Scientist: The target is holo-[acyl-carrier-protein] synthase from Alphaproteobacteria: MILGIGTDICDIRRIEESIEKHGERFLDKIYTPRERNYCDPKSGPATYYAKRWAAKEAVAKALAGARTKSLSWQDVEVSNDPSGRPSIVLHRGALKRMNSIMPSGFSGNIHLSLTDDYPYAQAFAVFEAVKLHSP

The starting binder is an antibody Fv, numbered sequentially along each chain: VH: QVQLKESGPGLVQPSQTLSLTCTVSGFSSPGGRVNWVRQATGRGLEWMGGVYGDGDAAYNSALKSRLTITRDTSKSQVFLKMHSLQSEDTATYYCARLDSALYSDEERRRAWGQGTTVTVSS VL: DIQMTQSPASLSASLGETVTIECRASEDIYGRLAWYQQKPGKSPQLLIYNAQFLVTGVPSRFSGSGSGTQYSLKINSLQSEDVASYFCQHSVSDIRTFGGGTKLELK

Where does it sit?

Colleague: All structures and effects here come from computational prediction, not measurement. The site is mostly helical. VH Y52 and D56 meet target R25, while VH L102 rests against target I19, E24 and L27. VL covers the target from P33 to P41, with VL R32 forming a salt bridge to target D40.

Scientist: What does VH L102I with VL R32Y do?

Colleague: Predicted affinity is much lower. Isoleucine reshapes a hydrophobic contact in CDR-H3, and tyrosine in CDR-L1 lacks the charge that pairs with target D40. The mutant has no reliable placement, so either could be responsible.

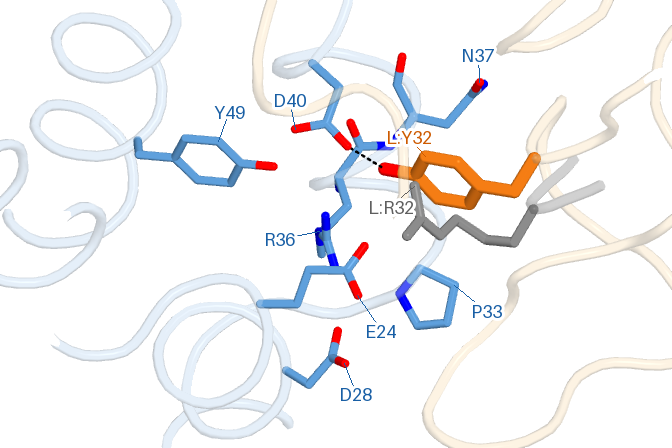
VL R32Y is shown with the old side chain gray, the new one orange, and target residues, including P33, R36 and D40, blue. Each close-up shows one of several predicted models, with close polar atoms joined by dashes; the description keeps to bonds found in a majority of the models.

Scientist: And VL Y30F/N50Y?

Colleague: It is predicted to bind worse. VL Y30 lies against target P33 and R34, and VL N50 hydrogen-bonds to target D40. A ring replacing that asparagine may crowd the site, but the new geometry is uncertain.

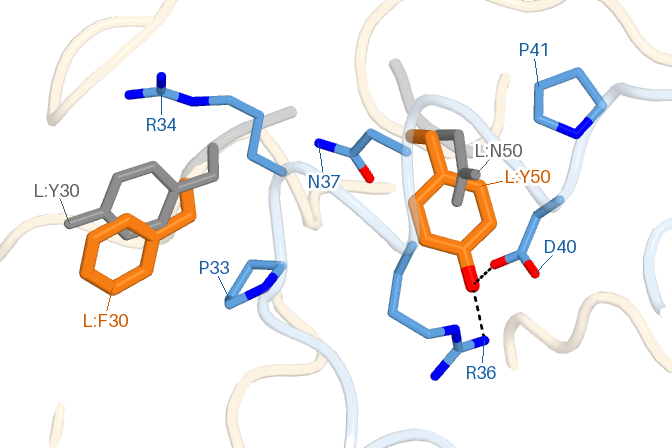
VL Y30F/N50Y is shown near target P33, R34, N37 and D40.

Scientist: What about VH S100P?

Colleague: Predicted affinity is higher, making this the baseline. Neither residue has a consistent target contact. Proline restricts the backbone, so it may hold CDR-H3 in a useful shape.

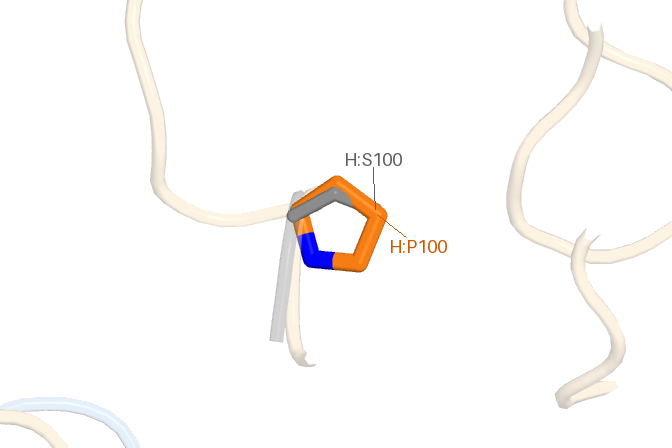
VH S100P is shown with no target residue close enough to draw.

Scientist: How does VH G31V fare?

Colleague: Predicted affinity is essentially unchanged, so glycine stays. In CDR-H1, a backbone hydrogen bond to target K21 gives way to packing against target H22. VH R33 also gains packing with target E24, and VH Y52 a hydrogen bond to target D28. Gains and losses may cancel.

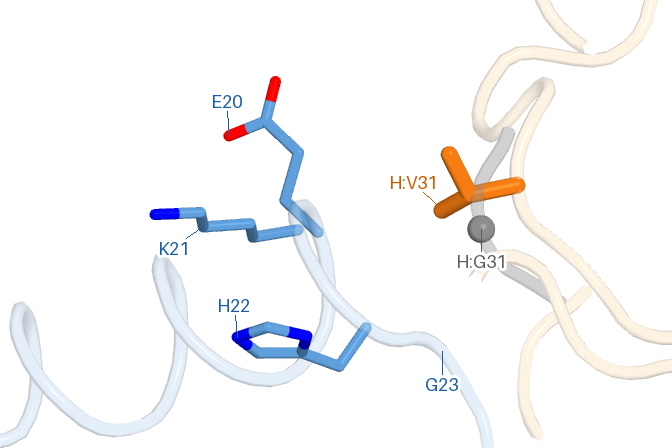
VH G31V is shown beside target E20, K21, H22 and G23.

Scientist: Suppose we combine VH A101E and VL G31R?

Colleague: That mutant is predicted to bind much worse. VH A101 touches target D40, which would probably repel a glutamate, while VL G31 only grazes target N37. Without a dependable structure or single mutants, I can't separate their effects.

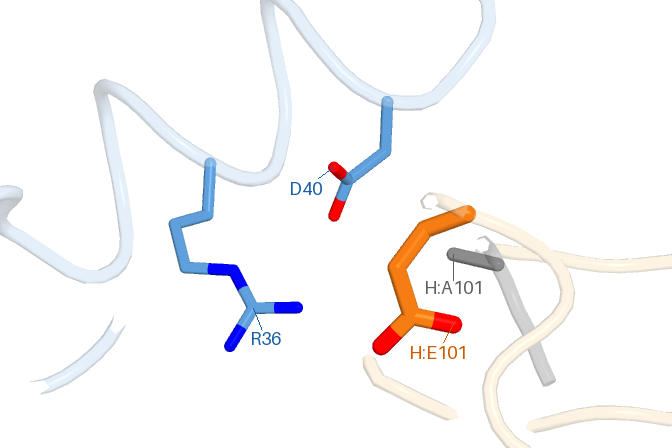
VH A101E is shown with target R36 and D40.

Scientist: What happens with VL F53Y?

Colleague: It is predicted to bind better and joins the baseline. Both rings lie against target P41 from CDR-L2, and aromatics generally pair well with proline. The contacts don't reveal what the hydroxyl adds.

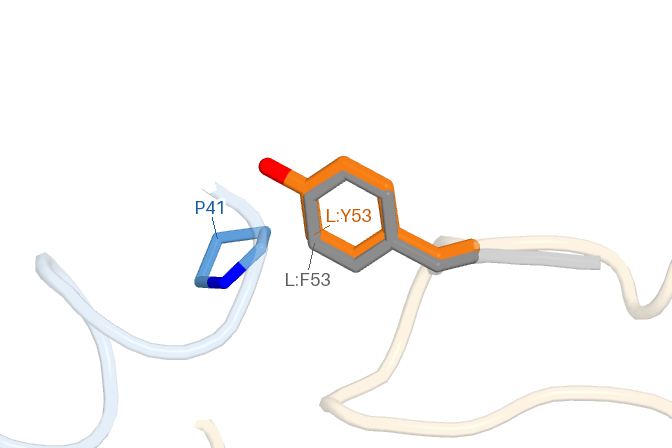
VL F53Y is shown next to target P41.

Scientist: And VH R33H together with VL R32W?

Colleague: Predicted affinity is far lower, and the binding arrangement becomes unclear. In the baseline, VH R33 bonds to target E24 through its backbone, and VL R32 pairs with target D40. Tryptophan cannot supply that salt bridge, a plausible part of the cost.

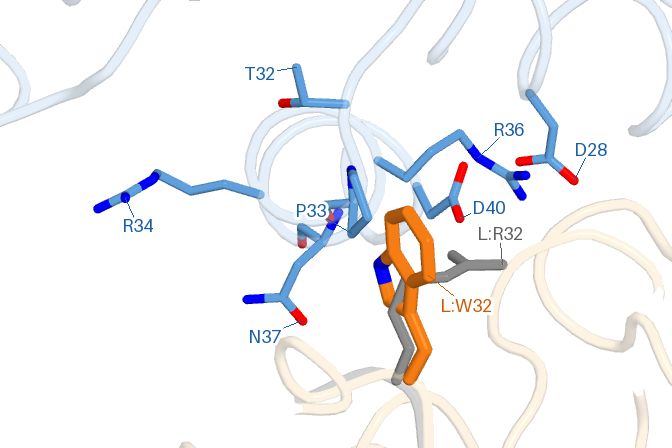
VL R32W is overlaid on the earlier design's pose, near target P33, R36 and D40.

Scientist: What does VH G32D/D54Q give?

Colleague: Much lower predicted affinity. In CDR-H2, VH D54's salt bridge to target R25 becomes a glutamine hydrogen bond to the target K21 backbone. VH G32 skims target H22 through E24, whereas aspartate finds no stable partner, perhaps repelled by that glutamate. The binder shifts, gaining contacts with target E20, K21 and E24 but losing hydrogen bonds from VH S29 and R33.

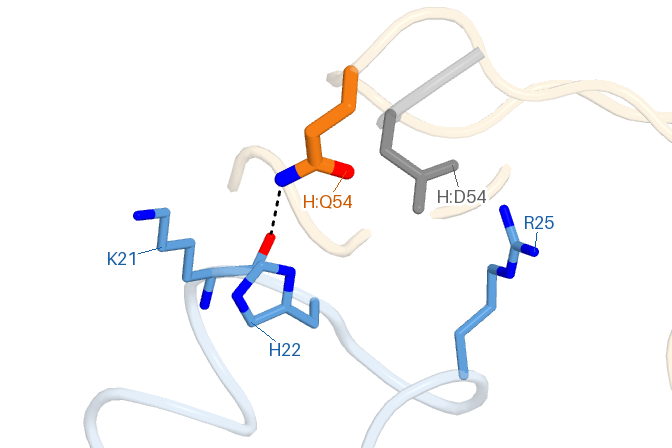
VH D54Q is shown with target K21, H22 and R25.

Scientist: How about VL Y30K/Y53V?

Colleague: The pair is predicted to bind far worse. Lysine keeps target P33 and N37 but loses R34, whose charge may repel it. Valine still reaches target P41, though without a ring. Farther away, VH S29 loses two hydrogen bonds and VH L102 leaves target E24.

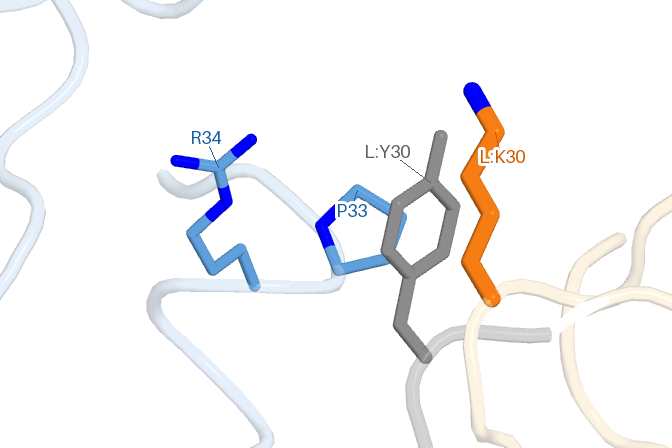
VL Y30K is shown beside target P33 and R34.

Scientist: And VH G31F with VL N50Y?

Colleague: Predicted affinity is much lower. Large rings replace a glycine bonded to the target K21 backbone and an asparagine now just brushing target R36, N37, D40 and P41. No trustworthy placement emerges. Both mutants containing VL N50Y lose ground, suggesting crowding, though neither isolates it.

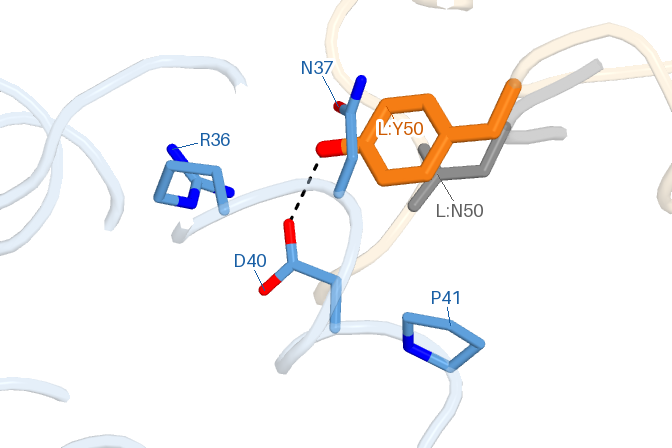
VL N50Y is shown among target R36, N37, D40 and P41.

Scientist: What does VH D99T do alone?

Colleague: It is predicted to bind much worse. This CDR-H3 aspartate sits near the acidic target residues E24, D28 and D40, but forms a salt bridge with target R36. I infer that the bridge outweighs the repulsion, although threonine's contacts are unresolved.

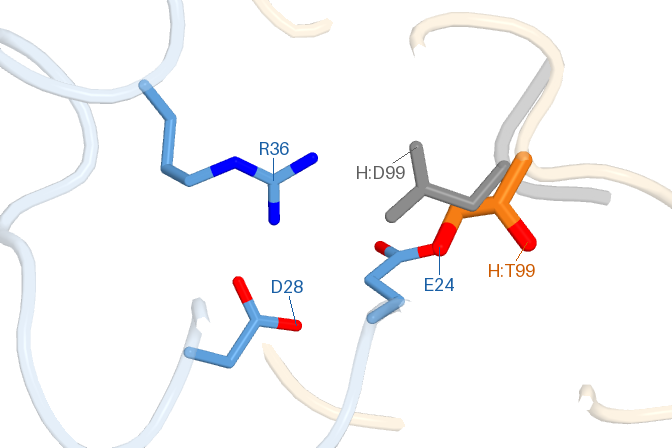
VH D99T is shown with target E24, D28 and R36.

Scientist: What about VH R108A plus VL N50S?

Colleague: Predicted affinity is higher, and both enter the baseline. VH position 108 has no regular target partner before or after. Serine stays lightly against target N37, D40 and P41, while framework residue VL Y49 gains packing on target P41. The smaller side chain may make room, but either mutation could provide the gain.

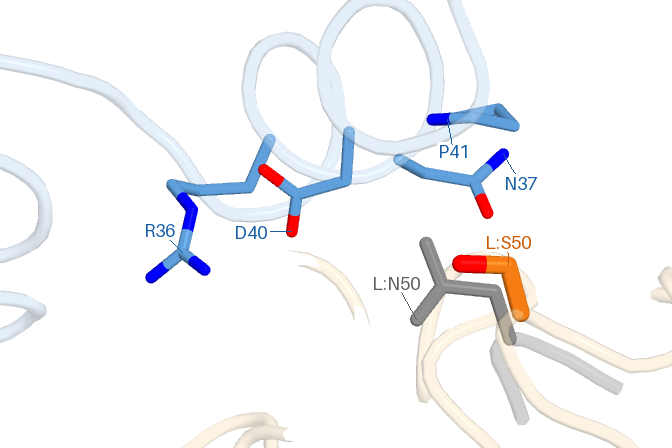
VL N50S is shown near target R36, N37, D40 and P41.

Scientist: And VH R33Q?

Colleague: This one is predicted to bind worse. Its backbone hydrogen bond to target E24 survives, but VH S29 loses one to target E20. Arginine may support CDR-H1 or complement the nearby negative charge.

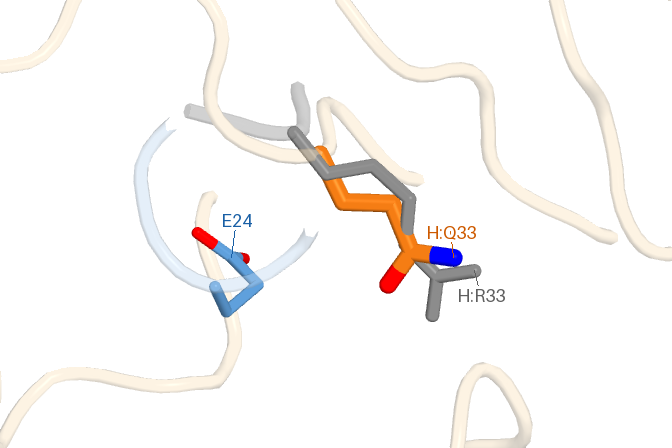
VH R33Q is shown beside target E24.

Scientist: How does VH P30K with VL R32H compare?

Colleague: Its predicted affinity is far lower. It removes a proline resting on target E20 and an arginine spanning target P33, R36, N37 and D40. Histidine, shorter and mostly neutral, probably cannot replace the salt bridge, but the modelled complex is too uncertain to tell.

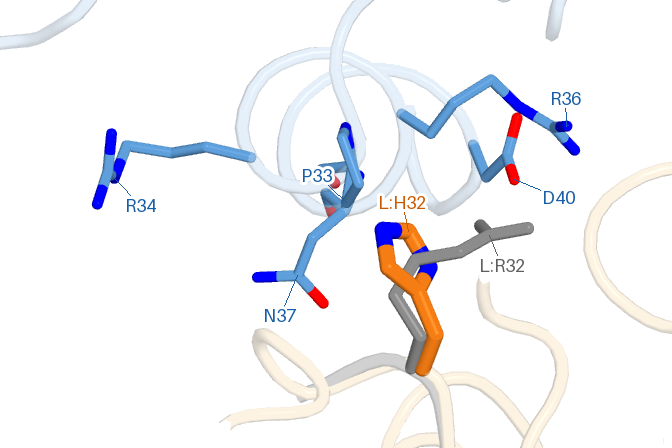
VL R32H is overlaid on the earlier design's pose, with target P33, R36, N37 and D40.

Scientist: What happens with VH L102V and VL Y30Q?

Colleague: The mutant is predicted to bind better and becomes the baseline. Valine gives up leucine's packing on target G23, E24 and L27. Glutamine loses target R34 but keeps P33 and the backbone bond to N37. Meanwhile, VL R32 and S50 gain hydrogen bonds to target N37, and VL Y49 meets target D40 as VH A101 leaves it. The benefit may come from this resettling.

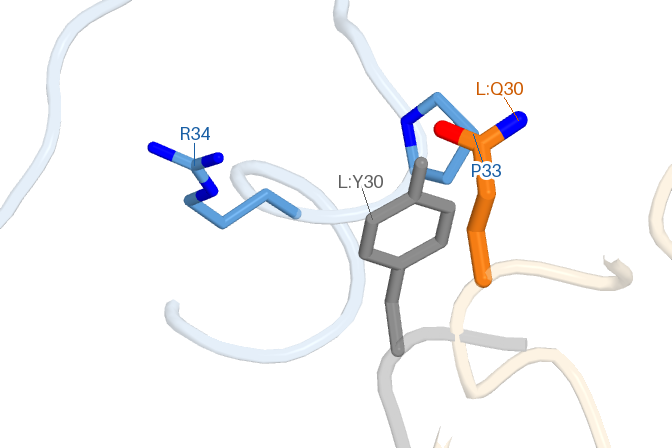
VL Y30Q is shown with target P33 and R34.

Scientist: And VH A101F with VL G31D?

Colleague: Predicted affinity is much lower. Alanine contacts target E24, whereas phenylalanine reaches target D40. VL position 31 hardly engages target N37 either way. Added bulk or negative charge may be costly, but the contacts don't settle it.

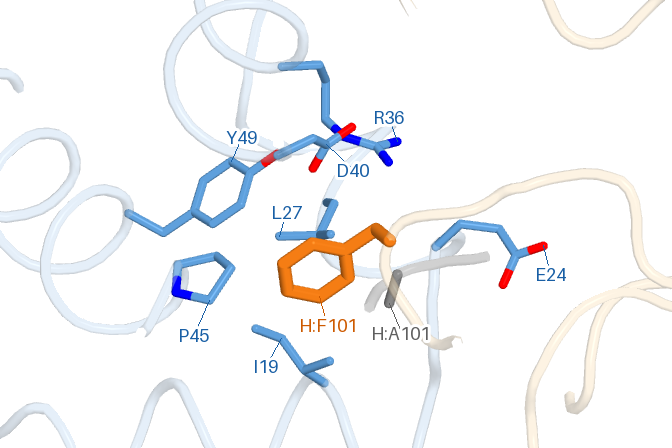
VH A101F is shown among target residues including E24, L27, R36 and D40.

Scientist: Which design comes out best overall?

Colleague: The one carrying VH S100P/L102V/R108A and VL Y30Q/N50S/F53Y. It is predicted to bind far better than the start, with a confidently modelled interface: VH: QVQLKESGPGLVQPSQTLSLTCTVSGFSSPGGRVNWVRQATGRGLEWMGGVYGDGDAAYNSALKSRLTITRDTSKSQVFLKMHSLQSEDTATYYCARLDPAVYSDEEARRAWGQGTTVTVSS VL: DIQMTQSPASLSASLGETVTIECRASEDIQGRLAWYQQKPGKSPQLLIYSAQYLVTGVPSRFSGSGSGTQYSLKINSLQSEDVASYFCQHSVSDIRTFGGGTKLELK

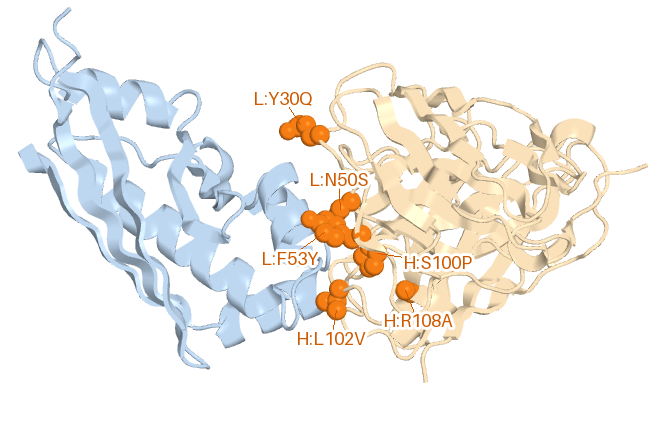
The whole final complex shows the target in pale blue, the binder in pale orange, and side chains that differ from the start as orange spheres.

Scientist: So what does this target want from a binder?

Colleague: The predictions favor complementary charges: VL R32 for target D40, VH D54 and D56 for target R25, and a retained VH D99, which pairs with target R36 in an earlier baseline. VH S29, P30, G31 and R33 hold target I19, E20 and E24, largely through hydrogen bonds involving backbone. VL Y49 and Y53 put rings against target P41, while VL Q30, R32 and the small S50 hydrogen-bond to target N37. In CDR-H3, the favored combination is compact: VH P100, A101 and V102.

The predictions disfavor VH D99T and R33Q. They also argue against rings at VL 32 or 50, and against acidic or bulky residues at VH 101, though those warnings rest on paired mutations.